Target, the UPF0223 protein SAG0995 from Streptococcus: MISSNYSYPLDPSWNTEDITKVLRFLNQVEHAYENSIKVDDLLDSYKEFKKVVKSKAQEKQIDREFQRTSGYSTYQAVKAAQQQAKGFISLGR

Starting binder, a 115-residue nanobody (VHH): QLQLVESGGGLVQAGGSMRLSCAASRNISRSLVGWHRQAPGKQRELVAKIARGFYAIADSVKGRFTISRDNTKNTVYLQMNSLKVEDTAVYYCAAFEVEDDEEYWGQGTQVTVSS

Predicted complex (target, then binder):
């Protein structure tokens, strides 16, 4: 039977640039878990992500779906980067 | 250099189904991947796109086409159901590499829907 519910639909209001900002942030969170990443790079990508994903509700939906498929939390990554403020973070798995 | 190879096209009767594959030469799990099509004498149009676990389908094929991927095979799929003669076109796979700011295209695969 149909598997269209396997993934979450993109917000129909997002253009390619918007999708790229969201995707760049998610990729940086993945880097934080799988390798390490500069705090500034992660936070800069999060700032651009928030220009597209303005509501907390939408952000939580994206985080839930991302965590379901990757095992990584965008919330925890941003929190760790904000608490450290400088240098690199590595969250491990 | 990222290479994309489409496959799965061919002749199908109206009302039928077909599944296209876009095989990438390397990991595309972090890329924005889209299916486009171009019918004779018409402009190329986006059909569907996928970015990680998120997707969008063009209004013209919504409810009939779905997009998915298998990261273990570096492959993105377009499932086409309830095909119409108007779906006849060359279908192209494109991938945008966010880290490179580069867009890559496949050579295309012909889909012909006969009435």
């Amino acid at each position: 039977m149909i598997s269209s519910n396997y993934s979450y639909p993109l917000d129909p209001s997002w253009n390619t640039e918007d999708i790229t900002k969201v995707l760049r942030f998610l990729n940086q969170v993945e880097h934080a878990y799988e390798n390490s990443i500069k705090v500034d790079d992660l936070l800069d990508s999060y700032k651009e992500f928030k220009k597209v994903v303005k509501s907390k509700a939408q952000e939580k939906q994206i985080d839930r779906e991302f965590q379901r498929t990757s095992g990584y939390s965008t919330y925890q990554a941003v929190k760790a980067a904000q608490q450290q403020a400088k240098g690199f973070i590595s969250l491990g798995r | 250099q990222l290479q994309l190879v489409e496959s799965g096209g061919g002749l199908v009767q109206a009302g039928g189904s077909m599944r296209l594959s876009c095989a990438a030469s390397r990991n595309i799990s972090r890329s924005l991947v889209g299916w486009h099509r171009q019918a004779p004498g018409k402009q190329r149009e986006l059909v569907a796109k996928i970015a990680r676990g998120f997707y969008a389908i063009a209004d013209s094929v919504k409810g009939r086409f779905t997009i998915s991927r298998d990261n273990t095979k570096n492959t993105v799929y377009l499932q086409m159901n309830s095909l119409k003669v108007e779906d006849t076109a060359v279908y192209y796979c494109a991938a945008f590499e966010v880290e490179d700011d580069e867009e890559y295209w496949g050579q295309g695969t012909q889909v012909t829907v006969s009435s």

Numbering is sequential along each chain, with no antibody scheme. Nothing was measured: all structures and effects on binding were computed by a model.

The site combined an extended loop around target Y8 and L10, a hydrophobic helical surface including I19, L23, L26 and F66, and a polar edge with R24, N27, E30, H31 and E34. The binder's CDR2 ran along the loop, making backbone hydrogen bonds through G53 and Y55, while R52 and F54 reached toward the helices. CDR1 met the glutamates through R30, and CDR3 contributed F96, V98 and E99. Each step was built on the running best and compared with it.

The first step was G53K in CDR2, and its predicted effect on binding was strongly unfavorable. The glycine had made a backbone hydrogen bond with target Y8. Lysine lost it and lay against target N5 and S7 in a shifted pose, which also separated binder R30 from target N27. The long, charged side chain may have been hard to fit while keeping the backbones paired.

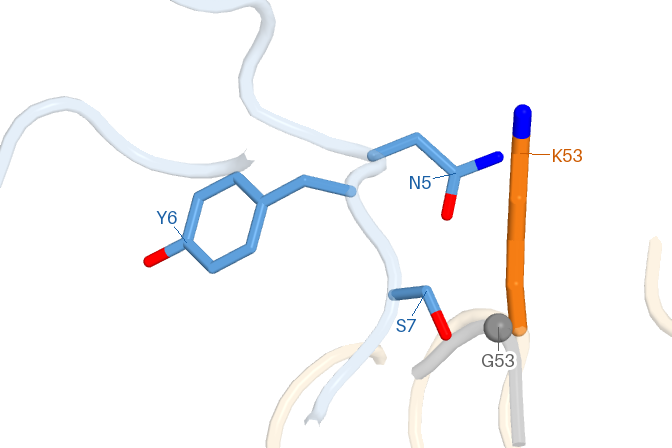
G53K near target N5, Y6 and S7, with the old binder overlaid on the new pose, the old side chain gray, the new one orange and target residues blue. In every panel, a dashed line is a polar contact in that particular model; some don't hold up in repeat predictions, and the text doesn't count them.

Next door, F54Y lowered predicted binding sharply. Phenylalanine had sat among target Y8, L10, I62 and E65, whereas tyrosine ended up by L10, P12 and I19 as the binder moved. The only chemical difference was a hydroxyl, which suggests that this largely nonpolar recess lacked either room or a partner for it.

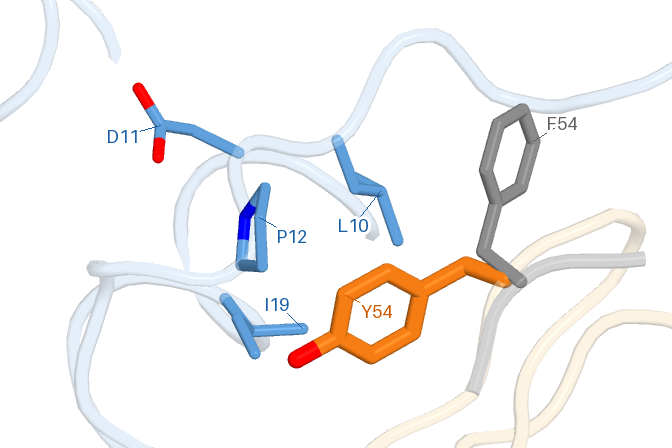
F54Y near target L10, P12 and I19, with the old binder overlaid on the new pose.

The R30T/S31I/G53Y/A56T change hurt predicted binding badly, leaving no reliable pose. It removed the arginine that paired with target E30 and E34 and enlarged three small residues, including the glycine beside target Y8. Any of these could have contributed.

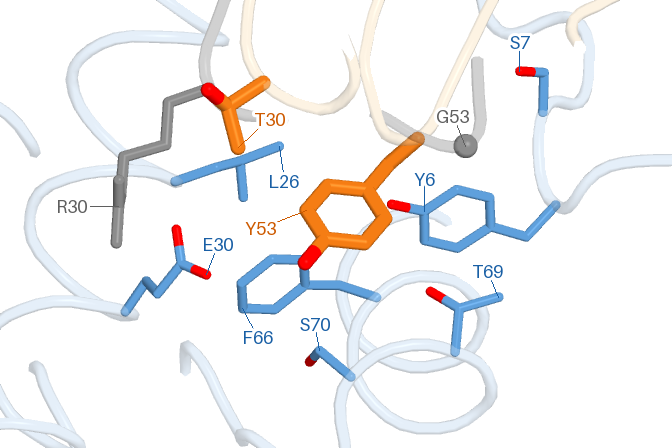
G53Y and R30T with target Y6, S7, E30 and F66.

For R52Y/G53N, the computed effect on binding was unfavorable. Like arginine, Y52 covered target L23, L26 and F66 and hydrogen-bonded to N27, but its link to E30 became a hydrogen bond instead of a salt bridge. Binder N53 kept the backbone bond to target Y8, hydrogen-bonded to E65 and touched T69. Those gains apparently did not offset the losses, which included the backbone bonds from binder R30 to target N27 and from binder V98 to target R24.

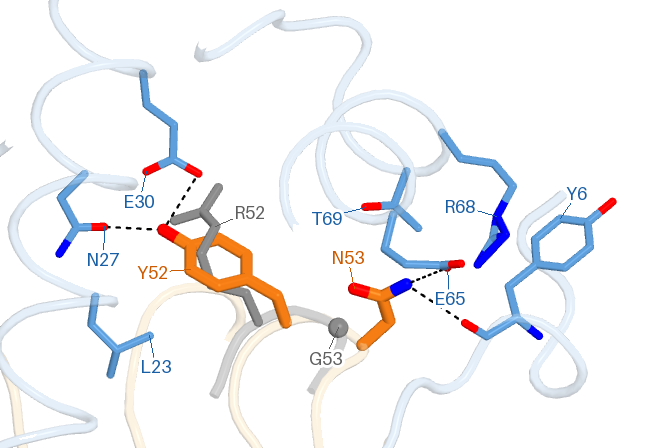
R52Y/G53N with target L23, N27, E30, E65 and T69.

S31F/L32V/F96L/V98A, spanning CDR1 and CDR3, greatly lowered modelled binding. Three substitutions shrank side chains that had rested on the target helix at I19, T20, L23 and R24, while the fourth put a ring where serine had grazed target L23. Poorer packing is plausible, but the variant could not be placed with confidence.

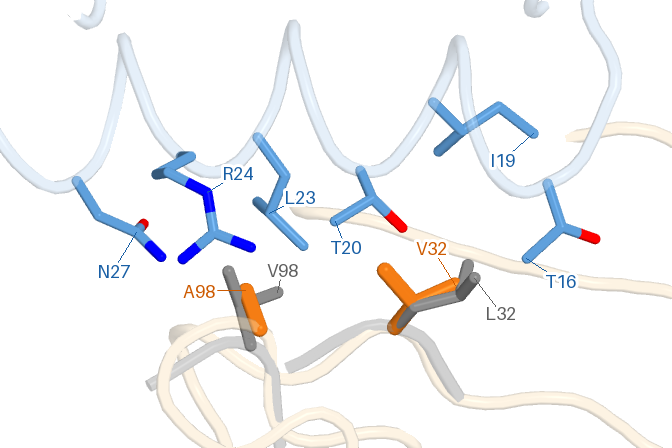
V98A and L32V overlaid on the earlier pose, near target I19, T20, L23 and R24.

On its own, the R52Y change hurt predicted binding. Tyrosine again covered the hydrophobic patch and exchanged the salt bridge to target E30 for a hydrogen bond. The same two backbone bonds disappeared, and binder V98 came away from target T20. In this background, then, the tyrosine was enough to cause a setback without G53N.

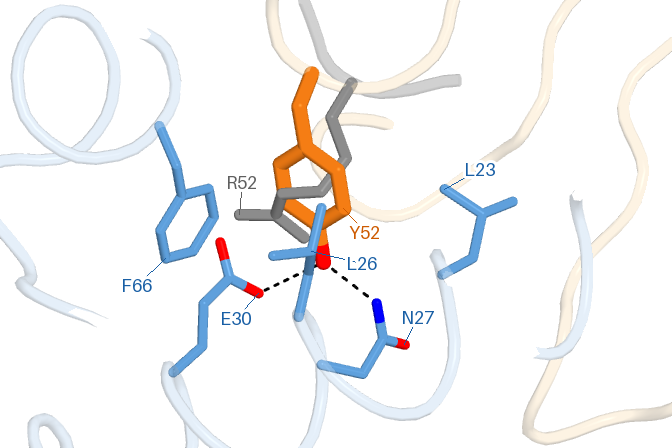
R52Y with target L23, L26, N27, E30 and F66.

The predicted effect of Y55G on binding was strongly unfavorable. This CDR2 tyrosine had lain across target S7, Y8 and P9 while its backbone paired with Y8 and L10. Glycine held none of these contacts steadily. It has the atoms for the same backbone bonds, so the lost ring packing and added flexibility probably let the strand come loose.

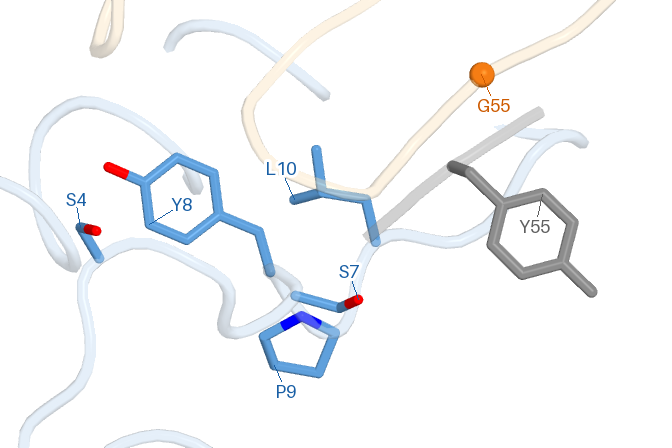
Y55G beside target S7, Y8, P9 and L10.

In the next step, R52H/G53S lowered expected binding steeply, and no dependable pose emerged. Histidine is shorter than arginine and usually neutral, so it may have failed to span the surface from target L23 to E30. The serine's share could not be separated out.

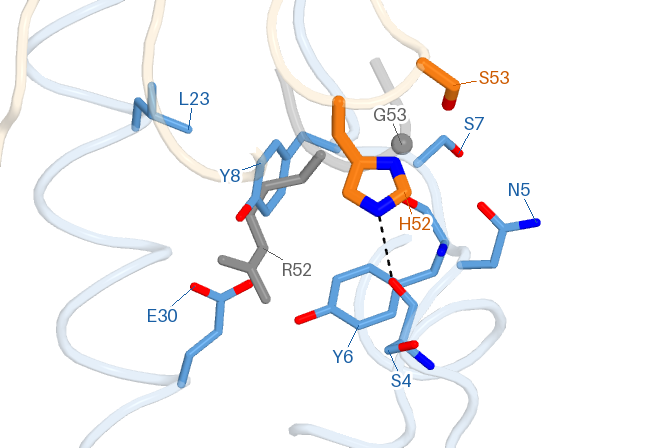
R52H/G53S with target Y6, S7, Y8, L23 and E30.

The F54M change helped predicted binding and replaced the starting design as the running best. Methionine kept the contacts with target Y8 and L10 and reached W14 instead of I62 and E65, although binder V98 lost its backbone bond to target R24. A flexible, nonpolar chain may have fitted beside the loop more easily than either the phenylalanine or the tyrosine ring.

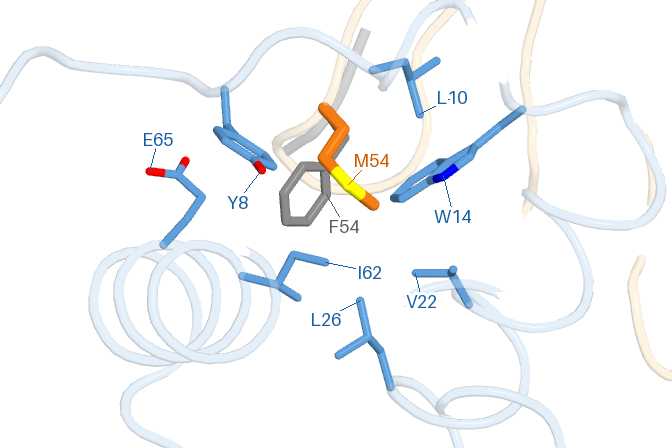
F54M with target Y8, L10, W14, I62 and E65.

For A51I/M54I, the modelled effect on binding was strongly unfavorable, with no trustworthy placement of the binder. Alanine had fitted against target L23, and methionine against Y8, L10 and W14. Isoleucine branches close to the backbone and could have crowded either spot.

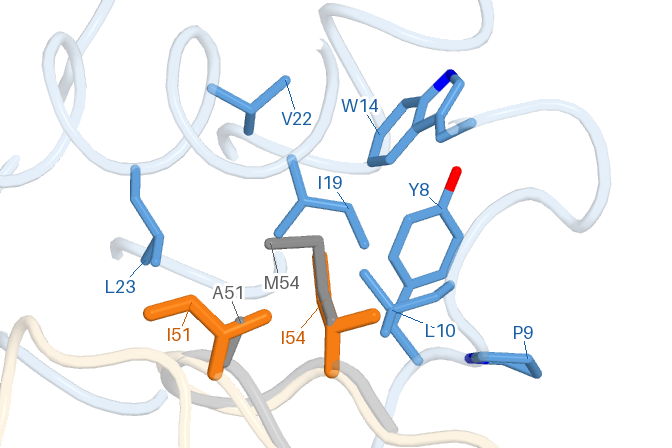
M54I and A51I overlaid on the earlier pose, near target Y8, L10, W14 and L23.

R30H/S31F/R52N/V98K lowered predicted binding by a wide margin. Both arginines facing the target's glutamates were gone, and a lysine replaced the valine beside target R24. That looks like a poor match of charges, though the pose was too uncertain to confirm it.

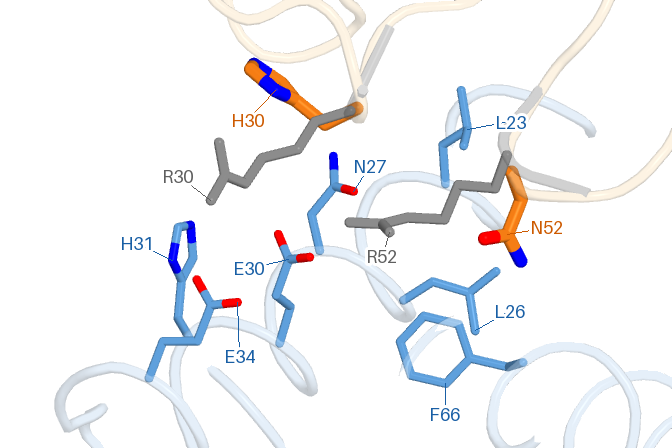
R52N and R30H overlaid on the earlier pose, near target N27, E30 and E34.

The A56I/V98D change hurt computed binding severely. In CDR3, D98 formed a salt bridge with target R24 but gave up valine's packing against T20 and L23. In CDR2, I56 touched target I19 instead of L10, and binder M54 lost target W14. The new charge pair seemingly could not pay for the disturbed hydrophobic contacts.

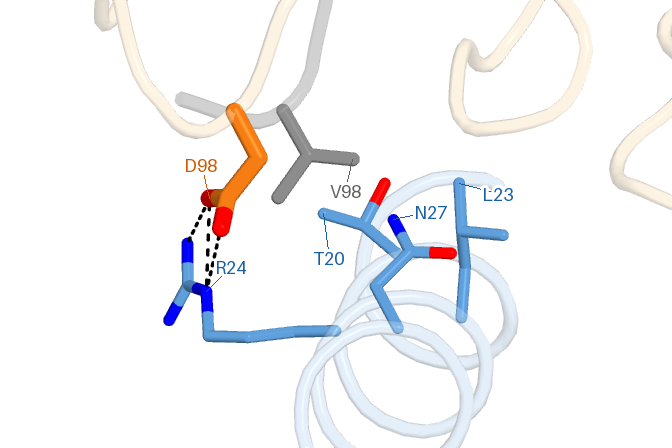
V98D with target T20, L23, R24 and N27.

The expected effect of R52G/A56S on binding was strongly unfavorable. Glycine left nothing at binder position 52 to cover target L23, L26 and F66 or to bond with N27 and E30. Serine merely brushed target P12, where alanine had rested on L10. The binder shifted and G53 lost its pairing with target Y8, consistent with the side chain at 52 serving as an anchor.

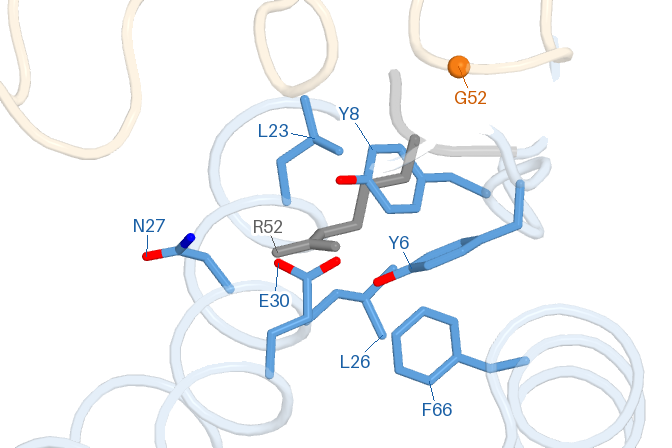
R52G with target Y8, L23, L26, N27, E30 and F66.

Next, R30K/L32V/K49F/A51Y lowered predicted binding sharply. K30 preserved the salt bridges to target E30 and E34, F49 still touched target L10 and I19, and V32 moved from target I19 to L23. Binder Y51 now covered target L23, L26 and F66, while in the altered pose binder R52 lost target L23, L26 and N27. The large ring may have displaced its neighbor from that patch.

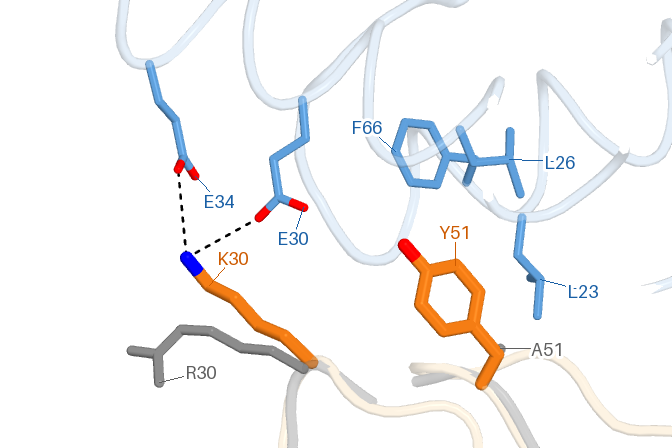
R30K and A51Y near target L23, L26, E30, E34 and F66, with the old binder overlaid on the new pose.

The R30S/L32K/Y55H/D101S change hurt modelled binding badly and gave no credible pose. It removed the CDR1 salt bridges, put a charge where leucine had met target I19, and placed a smaller, more polar ring at the loop contact. Binder D101 had only grazed target R24, so the other three seem likelier causes.

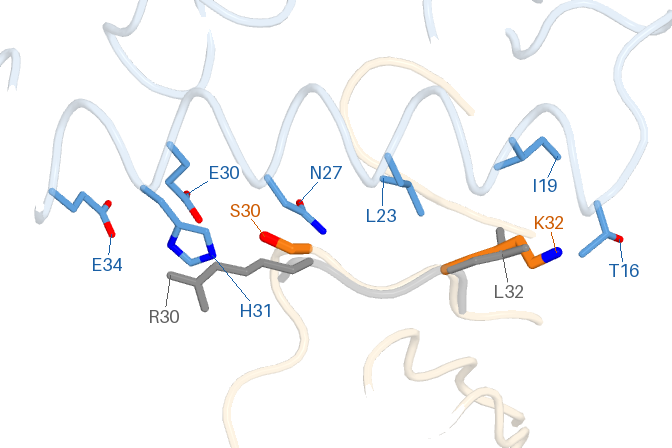
R30S and L32K overlaid on the earlier pose, near target I19, N27, E30 and E34.

R52Y/G53N then came up again, now alongside M54, and its predicted effect on binding was favorable, making F54M/R52Y/G53N the running best. Y52 made the same contacts as in its earlier appearances, but N53 behaved differently. Instead of reaching target E65, it lay against S7 and Y8 and hydrogen-bonded to the backbone of Y6, while keeping its pairing with Y8. The two backgrounds differed only at binder position 54, so methionine may have allowed CDR2 to settle in a way that phenylalanine had not.

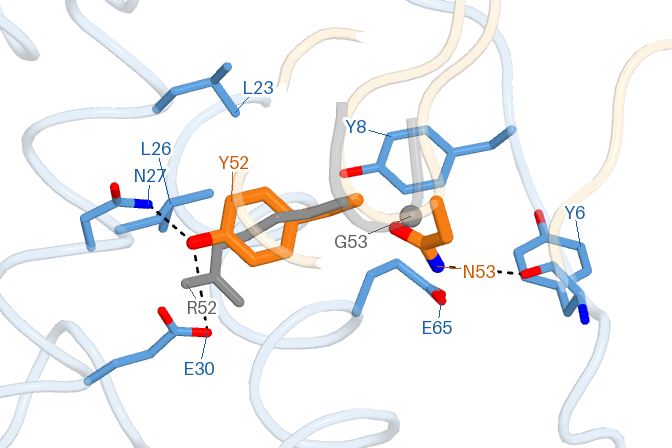
R52Y/G53N with target Y6, Y8, L23, N27 and E30.

In the following step, R30W/N53F/M54F/Y55F lowered computed binding. W30 gave up the salt bridges, hydrogen-bonded to target E30 and spread over L23, L26 and F66. Binder F53 also reached target L26 and F66, F54 added target V22 and I62, and F55 retained the tyrosine's contacts. Meanwhile binder Y52 lost target L23, L26 and N27. The new rings seem to have competed for a surface that was already occupied.

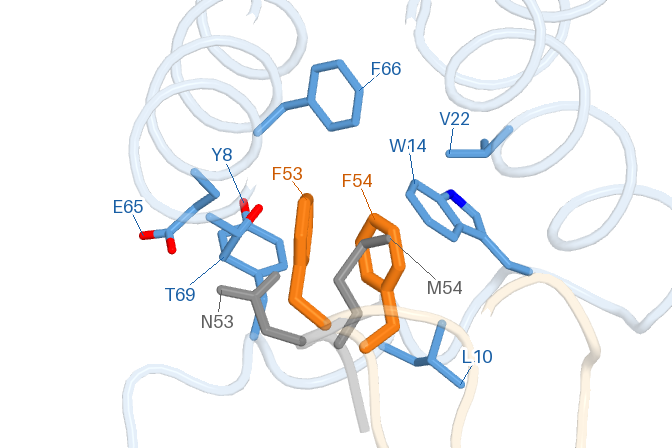
N53F and M54F with target Y8, L10, W14, V22 and F66.

The S31A/Y52V/N53S/Y55N change hurt predicted binding heavily, and the binder's position could not be resolved. Losing both CDR2 tyrosines, one on the target's helical patch and one on its loop, is a likely explanation, although no single substitution was isolated.

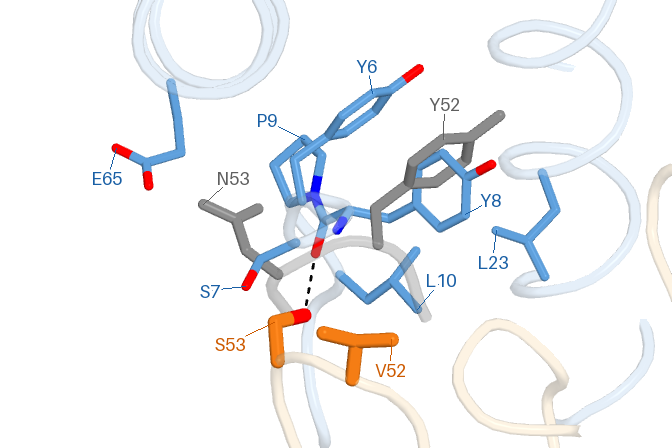
N53S and Y52V with target Y6, S7, Y8 and L23.

For S29R/R30G/F96L/E99M, the predicted effect on binding was favorable, and all four were kept. Where serine had made no lasting contact, R29 took over the salt bridges to target E30 and E34, while the backbone of binder G30 hydrogen-bonded to target N27. In CDR3, M99 exchanged glutamate's hydrogen bond to target H31 for broader packing across R24, N27, Q28 and H31. L96, like the phenylalanine just before it, only skimmed target T20.

Elsewhere, binder D101 gained a salt bridge to target R24, while binder K49, N53 and A56 lost their contacts with target I19, Y6 and L10, respectively. The relocated charge and the methionine's packing are both reasonable explanations for the gain, but they arrived together.

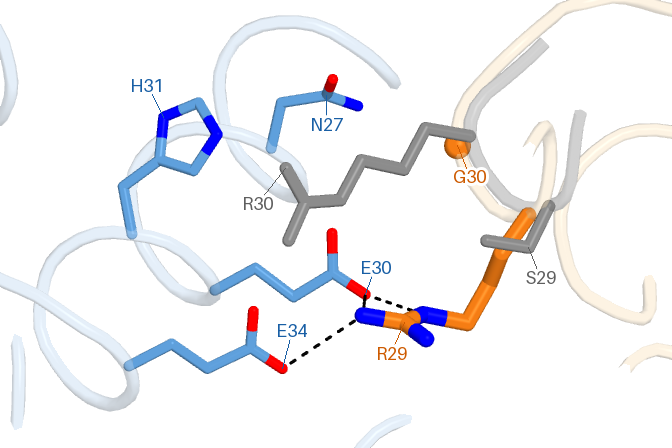
R30G and S29R with target N27, E30, H31 and E34.

That made S29R/R30G/R52Y/G53N/F54M/F96L/E99M the best design overall, with a confidently modelled interface and far better predicted binding than the start.

Final sequence: QLQLVESGGGLVQAGGSMRLSCAASRNIRGSLVGWHRQAPGKQRELVAKIAYNMYAIADSVKGRFTISRDNTKNTVYLQMNSLKVEDTAVYYCAALEVMDDEEYWGQGTQVTVSS

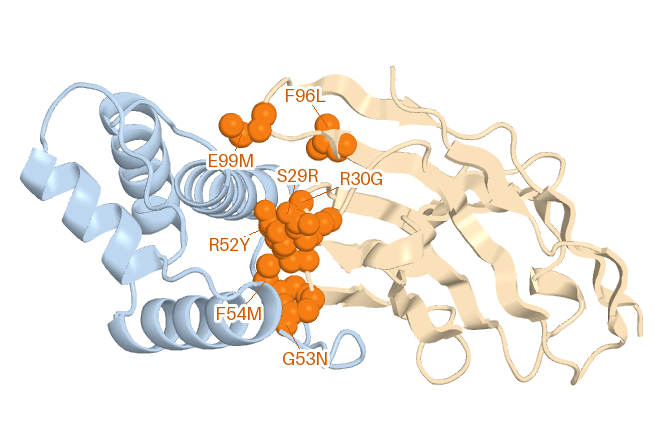
The whole final complex, with the target pale blue, the binder pale orange and the side chains that differ from the start shown as orange spheres.

For this target, the predictions favor a CDR2 whose backbone pairs with target Y8 and L10 through binder positions 53 and 55, supported by an aromatic ring at 55. They prefer flexible, nonpolar methionine at 54 and a small residue at 51. Position 52 needs enough reach to cover target L23, L26 and F66 while bonding to N27 and E30. Arginine did this, and tyrosine paired with N53 was preferred only once M54 was present.

Around that core, the predictions favor a positive CDR1 residue, at 29 or 30, facing target E30 and E34. They also favor nonpolar side chains at binder positions 32, 98 and 99 along the target helix, with binder D101 near target R24, though this evidence came from combined substitutions. They argue against lysine at 53, tyrosine at 54 and glycine at 55. With less certainty, they also discourage shortening 52, putting a charge at 98, or adding rings that compete with 52 for its hydrophobic patch.